The starting design, an 87-residue minibinder, lay against a RidA family protein from Rhodospirillales with its first strand paired along a strand of the target, joining the two chains in a shared sheet.

Target sequence: MDRDGSNGEGDPGGWWGNGARTLLAGSAGAPDRRWVFVSGTSGFDAERRMMAGDVEEQARQTLRNIRRTLRRSEADLSDVVRMRVYLADAADFPRVQPILAEEFRDRPPVGTTMVCPLADPGVRIEIEVTARC

Starting design: GGYDIVLAGPDENGEPFTKTYELKEADLYIALDKDTGEIVVIYILDKETKIAYIVIFLPDGRVKVFEEPYDDSFLDELNEILIIEDN

This is the structural model for those sequences.
Amino acid sequence: MDRDGSNGEGDPGGWWGNGARTLLAGSAGAPDRRWVFVSGTSGFDAERRMMAGDVEEQARQTLRNIRRTLRRSEADLSDVVRMRVYLADAADFPRVQPILAEEFRDRPPVGTTMVCPLADPGVRIEIEVTARC
Amino acid sequence: GGYDIVLAGPDENGEPFTKTYELKEADLYIALDKDTGEIVVIYILDKETKIAYIVIFLPDGRVKVFEEPYDDSFLDELNEILIIEDN
Repeated sequence: MDRDGSNGEGDPGGWWGNGARTLLAGSAGAPDRRWVFVSGTSGFDAERRMMAGDVEEQARQTLRNIRRTLRRSEADLSDVVRMRVYLADAADFPRVQPILAEEFRDRPPVGTTMVCPLADPGVRIEIEVTARC
Repeated sequence: GGYDIVLAGPDENGEPFTKTYELKEADLYIALDKDTGEIVVIYILDKETKIAYIVIFLPDGRVKVFEEPYDDSFLDELNEILIIEDN
């Protein structure tokens, strides 16, 4: 019924081989006109000028920061189609995953969670998103 | 159709920053990593100005945007990439 074109039907074709990058023609079934690329965002609270507390507080603040940034471009978290999550410690994943799942339950973005060192010692989570609306 | 391209994120004070490119007529191409399915690069070709906006998703997850003029030879190369199989 919905003709959003992203439903797997009408994929421009198969993969072009091992190790090669696959390029999709963007004209097929892509009616949305705005692409918003939000760079890596942490749970820094600009009003209090401090990083939010533990990783759960940081995850919630990060989502608020991203929402605020998206809304400046007339987008919202519901428009996010791609998300990359960076955790300083793998042990934090079970604490963060429910928070992200709740925010995106109706329309989960495509994304990967990675564990890697982050820029500042107090930063426990960083999220990069791409939205399309 | 056209596209709006918005680069956004926190500035050095943690406040939202945005920069918007409004493209009246453009074509869009998305390249994915064959193994992971992750977006690697997005090409947005403004048909009026002949400027390509090349959005590169770096391995560390950072995003960079380049603006380059393009011509028909670039389009030919891009279309060849779309049909190239592994070697």

The binder's Asp4, Val6 and Ala8 made backbone hydrogen bonds along the target from Arg33 to Ser39, and Asp4 added a salt bridge to target Arg34. The binder's Ile5, Leu7, Ile42 and Phe57 gathered around target Phe37 in a hydrophobic cluster. All structures and binding outcomes described here were computed, and none was measured. Each variant was made from the working design, the best up to that point, and compared with it.

With D4N and G37K, the binder was predicted to rank below the starting design. Asparagine removed the charge that had paired with target Arg34, while lysine replaced a loop glycine that had no lasting contact. The variant could not be placed reliably on the target, and the loss could not be assigned to either edit.

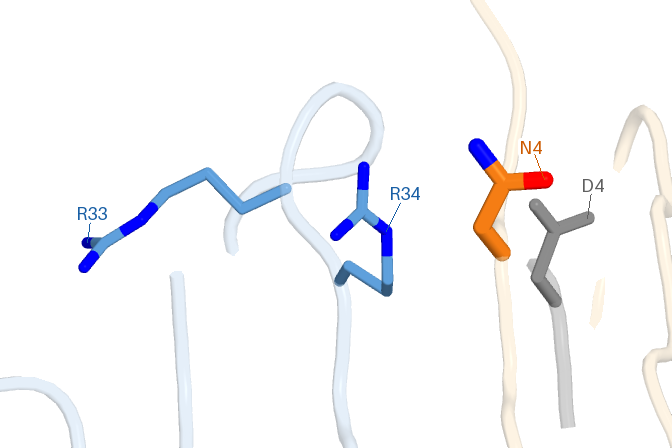
D4N beside target Arg33 and Arg34, with the old side chain in gray, the new one in orange and the target's residues in blue. These views use one predicted model apiece and draw its polar contacts as dashes; a bond that most other predictions lack is treated as absent in the text.

The E38R variant was predicted to bind far more avidly than the starting design. In a binder loop, Glu38 had only grazed target Arg82 and Arg84. Arg38 formed a salt bridge with target Glu126, lay against target Tyr86 and hydrogen-bonded to it through the backbone. Although this surface carried arginines, a long, positive side chain apparently suited it by reaching the acidic partner among them. Further contacts appeared with target Pro12, Trp15 and Asp32, and the variant became the working design.

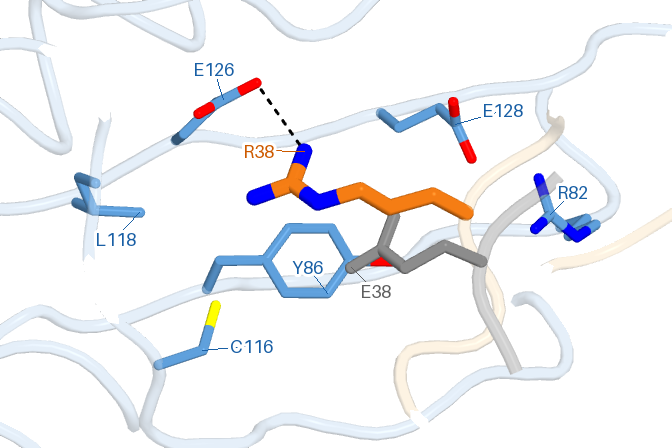
E38R near target Arg82, Tyr86, Glu126 and Glu128, with the old binder laid onto the new pose.

Within the binder, V6L decreased the predicted affinity. Leucine kept the first strand's backbone bonds to target Trp35 and Phe37 and still touched target Val36 and Ser73, but lost valine's contact with target Arg34. The smaller, beta-branched valine, a natural strand former, probably fitted this site better.

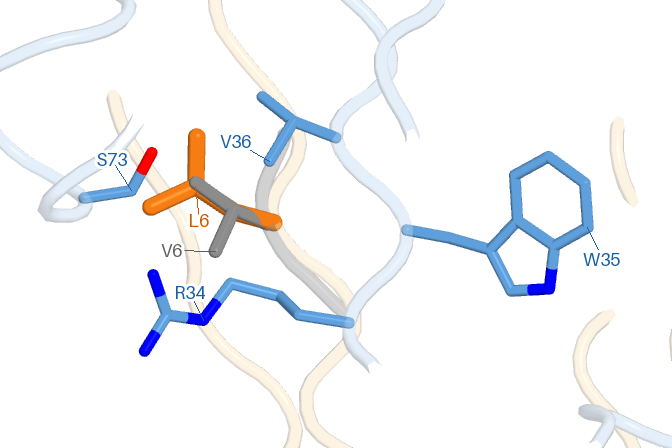
V6L among target Arg34, Trp35, Val36 and Ser73.

The pair R38E and Y43F was a large predicted regression from the working design, and no dependable binding arrangement emerged. One edit reversed the charge facing target Glu126. The other removed the hydroxyl with which binder Tyr43, in the fourth strand, had bonded to the backbone of target Pro12. Either loss could have contributed.

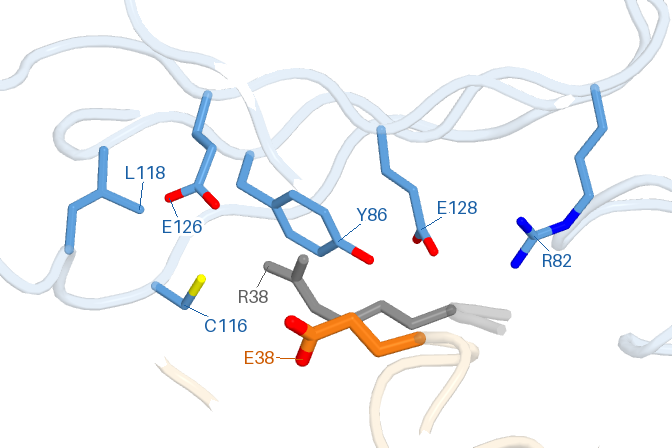
R38E with target Arg82, Tyr86, Glu126 and Glu128.

A8W and I30L together yielded a looser binder in the prediction. Binder Trp8 preserved the strand pairing and reached Thr69, Arg72 and Ser73 on a target helix. In the binder's third strand, Leu30 still touched target Leu24 and Phe37 but lacked isoleucine's backbone bonds to target Leu23 and Leu24. Contacts with target Pro12 and Trp15 also disappeared, so the losses may have outweighed the added surface.

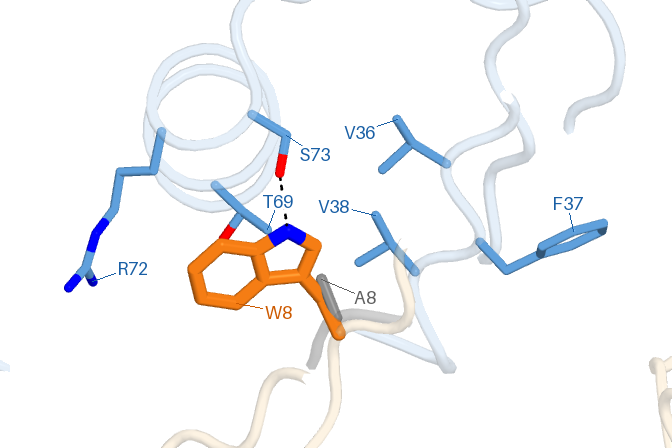
A8W beside target Val38, Thr69, Arg72 and Ser73.

For predicted binding, N13I with F57S was harmful. Binder loop position 13 stayed at the fringe of the interface, near target Phe44. In the fifth strand, Phe57 had rested against target Ser39 in the working design, whereas serine made no persistent contact, and packing against target Trp15 was lost too. Removal of the ring was a plausible cause, though the edits were not separated.

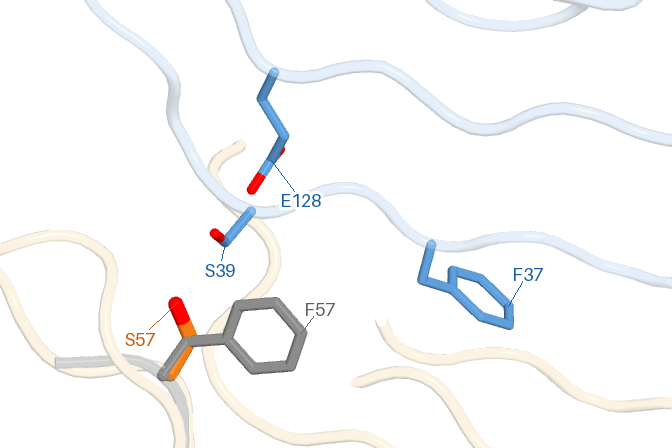
F57S near target Phe37, Ser39 and Glu128.

With L28Q, the binder was expected to rank below the working design. Glutamine kept this third-strand position against target Phe37, but its backbone bond moved from target Gly26 to Ala25, and binder Ile39 lost contact with target Arg82. A polar amide was probably a poorer neighbour for the aromatic ring than leucine had been.

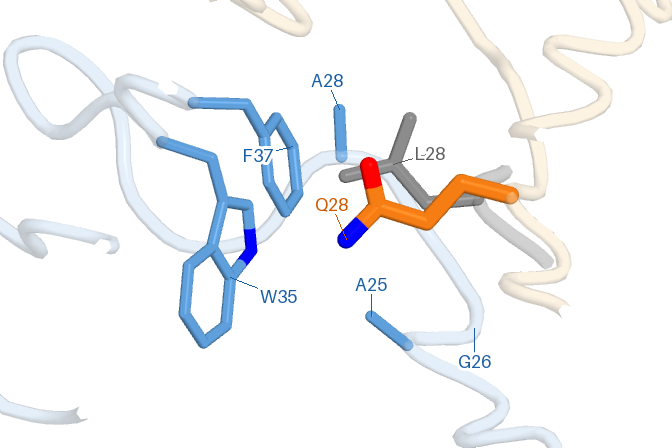
L28Q beside target Ala25, Gly26, Trp35 and Phe37.

The variant carrying D4R and I81E was predicted to bind about as well as the working design. Binder Arg4 put a like charge beside target Arg34 in place of the salt bridge, yet kept its backbone bond to target Trp35. In the binder's helix, Glu81 retained isoleucine's contacts with target Gly13 and Trp16, lost target Pro12 and approached the acidic target Asp11. The apparent repulsions carried no evident net cost, although opposing effects could have cancelled. The variant was set aside.

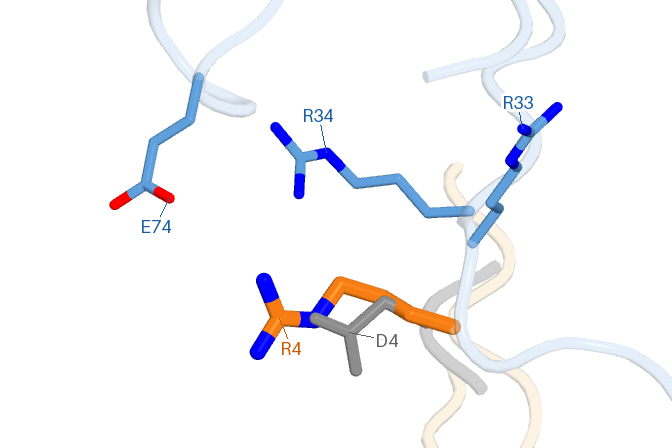
D4R with target Arg33, Arg34 and Glu74.

On its own, F57V lowered the binder's computed affinity. Valine scarcely reached target Ser39, and the binder's Ile54 and Phe66 again lost their hold on target Trp15. Since a small hydrophobic residue shared these losses with the serine variant, the bulk of phenylalanine seemed to matter, perhaps by supporting the surrounding interface.

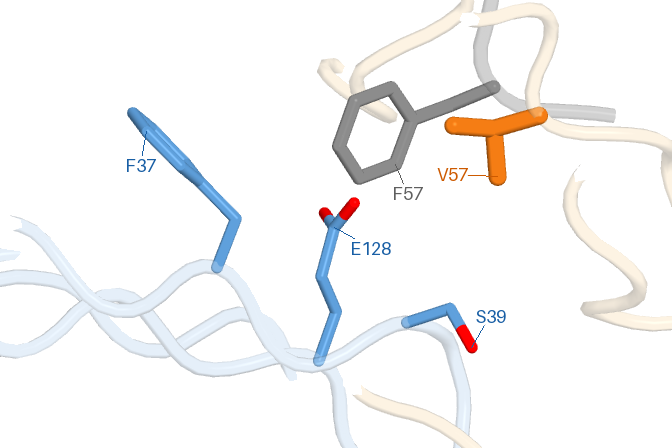
F57V near target Phe37, Ser39 and Glu128.

Combining I42E with F57L brought a large regression in predicted binding and left the binder without a trustworthy placement. In the fourth strand, Ile42 had touched target Phe37, so glutamate would have put a charge into the hydrophobic cluster, while leucine removed the ring beside target Ser39. Both were plausible liabilities, with unknown shares in the result.

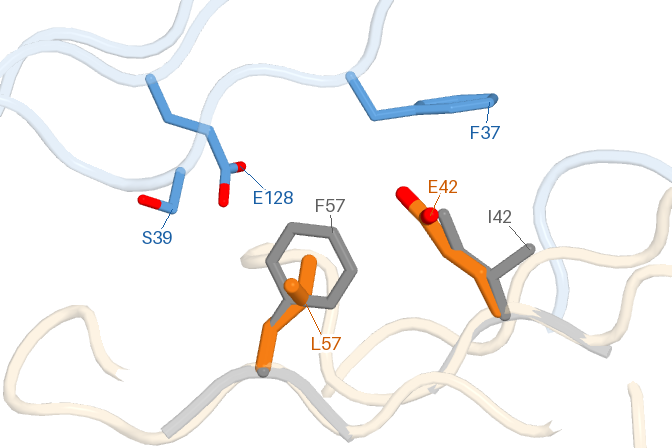
F57L and I42E near target Phe37, Ser39 and Glu128, with the variant laid onto the earlier design's pose.

V65I and I81E, applied together, yielded a binder predicted to be tighter. Position 65, in the binder's sixth strand, made no sustained contact with either side chain. Binder Ile81 had touched target Pro12, Gly13 and Trp16, whereas Glu81 held none of them steadily here. The contacts did not explain the gain, and both edits were carried into the working design.

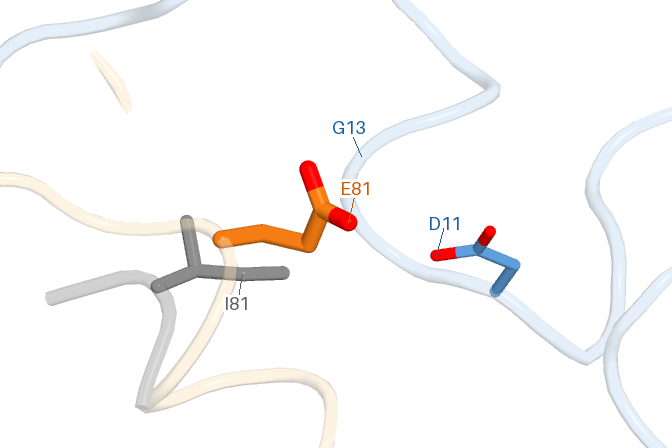
I81E near target Asp11 and Gly13, with the old binder laid onto the new pose.

D4L with T20V was detrimental to modelled binding. Binder Leu4 kept the backbone bond to target Trp35 and still lay against target Arg34, but could not form the salt bridge. Position 20, in the binder's second strand, had no regular target partner before or after. The lost charge pair may have mattered, but an effect of Val20 on the binder's own fold could not be excluded.

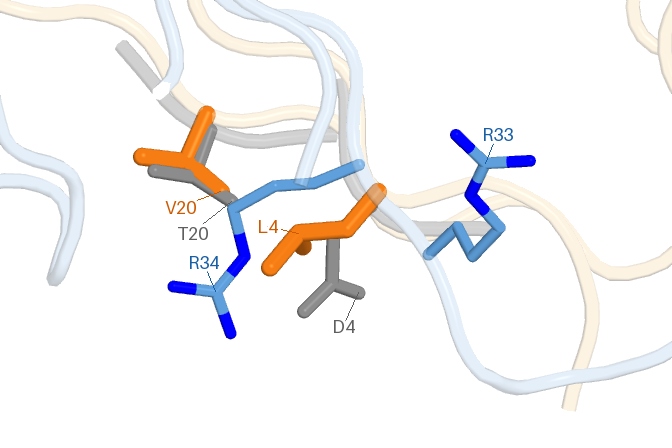
D4L and T20V, shown with target Arg33 and Arg34.

With R38E alone, the binder was predicted to rank far below the working design. Glutamate gave up the salt bridge to target Glu126 and the hydrogen bond to target Tyr86, and only brushed target Arg82, Tyr86 and Glu128. This single reversal showed how strongly the prediction depended on arginine here, even with binder Tyr43 left in place.

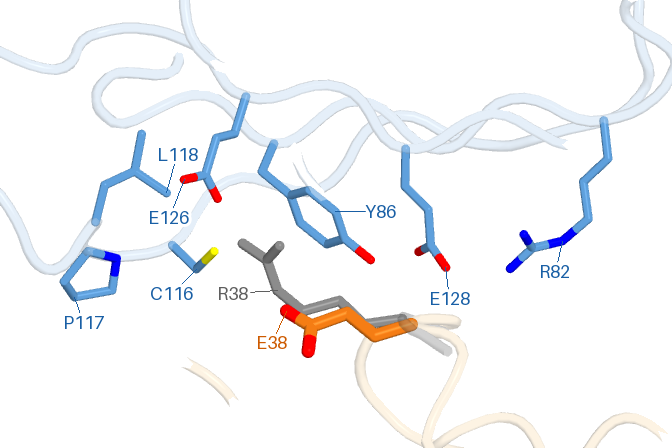
R38E among target Arg82, Tyr86, Glu126 and Glu128.

The variant with D4W and E77W was expected to bind about as avidly as the working design. Binder Trp4 lost the salt bridge but lay against target Arg34 and made backbone bonds to target Arg33 and Trp35. In the binder's helix, replacing Glu77 removed both a contact with target Arg3 and a like charge near target Asp11. Gains and losses may have balanced, and neither edit was kept.

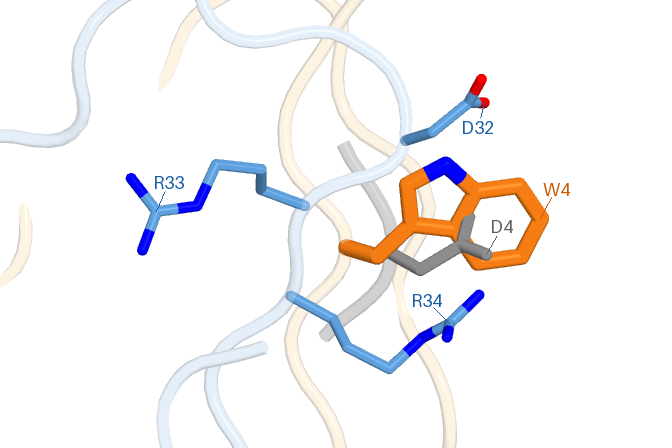
D4W beside target Asp32, Arg33 and Arg34.

L28V and E77L left the predicted affinity essentially unaltered. Binder Val28 lost leucine's backbone bond to target Gly26 and its contact with target Phe37, while binder Leu77 shed the charge near target Asp11 and only skimmed target Arg3. The binder also shifted on the target, which obscured the part each edit played. The working design stayed as it was.

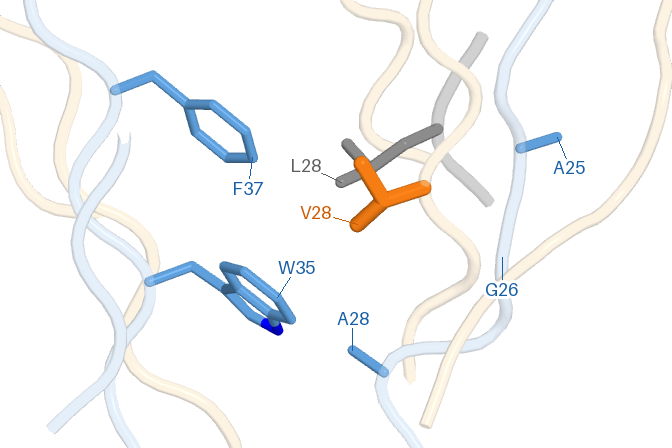
L28V near target Ala25, Gly26, Trp35 and Phe37.

I5M with P16E was computed to be a large step back from the working design. In the first strand, Met5 kept isoleucine's contact with target Phe37 and added target Ala28 and Trp35. In a binder loop, Pro16 had leaned on target Arg72, and glutamate added a salt bridge there and a hydrogen bond to target Thr69. These richer contacts did not account for the result. One possibility was that two flexible residues held the binder's shape less well than the constrained ones they replaced.

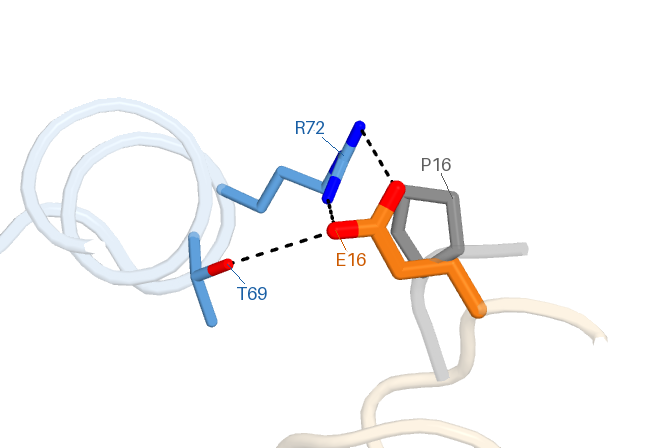
P16E beside target Thr69 and Arg72.

D4L combined with E77L gave a binder predicted to be looser. Binder Leu4 again lacked the salt bridge to target Arg34. Binder Leu77 found target Trp16, but binder Tyr43 lost its bond to target Pro12. Both variants containing Leu4 had now fared worse, yet those with arginine or tryptophan there had held level, so the missing salt bridge was not a sufficient explanation.

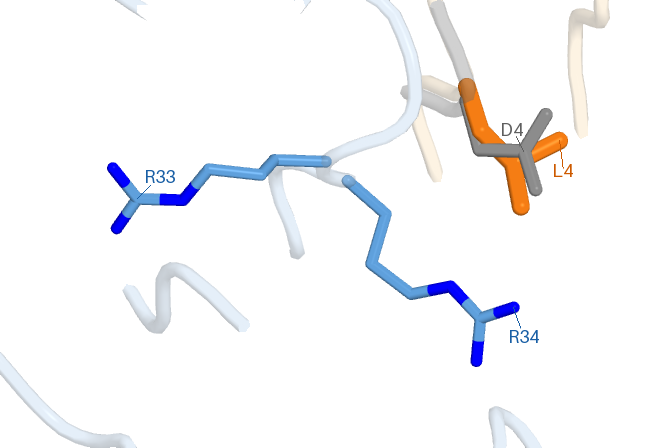
D4L next to target Arg33 and Arg34.

For predicted binding, P10K with V40D was beneficial. Lysine, like proline before it in this binder loop, made only glancing contact with target Ser39. In the fourth strand, Val40 had grazed target Trp16, and aspartate had no consistent partner. Contacts with target Pro12 and Arg72 were lost elsewhere, so the interface offered no clear reason for the gain. Both edits entered the working design.

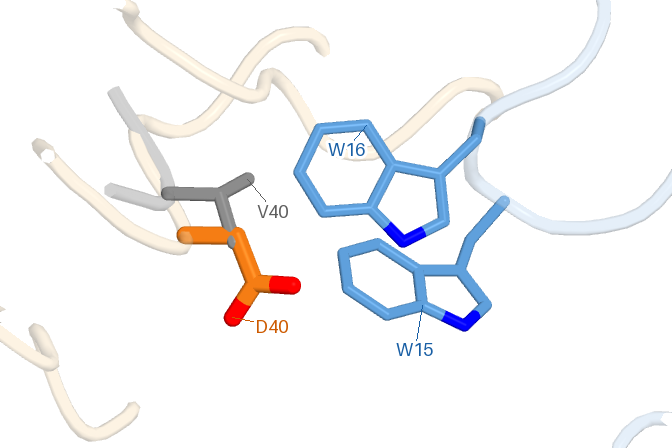
V40D near target Trp15 and Trp16.

With I30D, the binder was predicted to fall below the working design. In the third strand, Ile30 had nestled against target Leu23 and Phe37. Aspartate instead formed a salt bridge with target Arg82 and a backbone bond with target Thr22. The binder shifted, and its Thr36 and Gly37 lost their backbone bonds to target Arg84 and Arg82. The new charge pair apparently did not repay the lost packing and loop bonds.

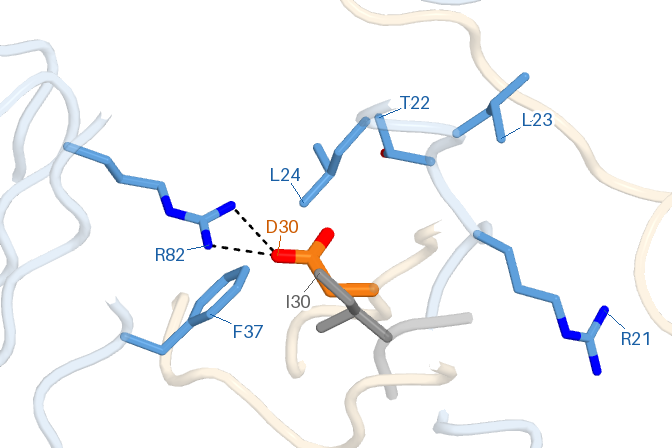
I30D among target Thr22, Leu23, Leu24, Phe37 and Arg82.

The best design overall carried P10K, E38R, V40D, V65I and I81E. It was predicted to bind far better than the starting design, with a confidently modelled interface.

Final design: GGYDIVLAGKDENGEPFTKTYELKEADLYIALDKDTGRIDVIYILDKETKIAYIVIFLPDGRVKIFEEPYDDSFLDELNEELIIEDN

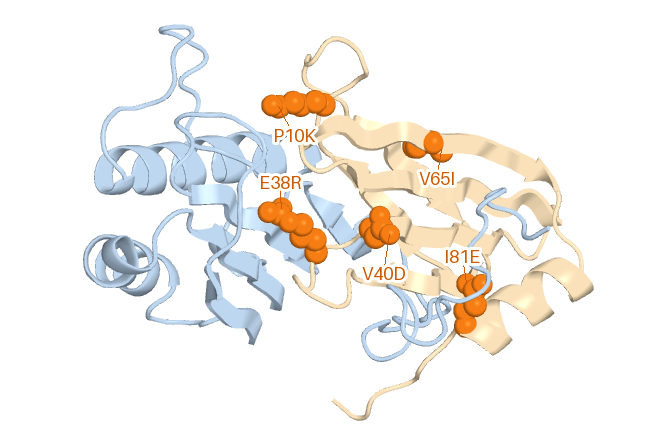
The whole final complex, with the target in pale blue, the binder in pale orange and the side chains that differ from the start as orange spheres.

Taken together, the predictions favored a binder whose first strand paired with target Arg33 to Ser39 through positions 4, 6 and 8. Valine was preferred to leucine at 6, and alanine sufficed at 8. Aspartate served well at 4, though its salt bridge appeared dispensable in some combinations. Around target Phe37, the favored design placed the hydrophobic Ile5, Leu7, Leu28, Ile30, Ile39, Ile42 and Phe57. The clearest preference was for arginine at binder position 38, reaching target Glu126 and Tyr86 from a loop whose backbone also bonded to target Arg82, Arg84 and Glu128. The other retained edits helped as pairs, for reasons the contacts did not reveal.

The predictions disfavored glutamate at binder position 38, polar or charged residues in the cluster around target Phe37, and smaller side chains at binder position 57. Added contacts were an unreliable guide, since variants that reached further onto the target's helix, or traded hydrophobic packing for a salt bridge, were predicted to bind less well.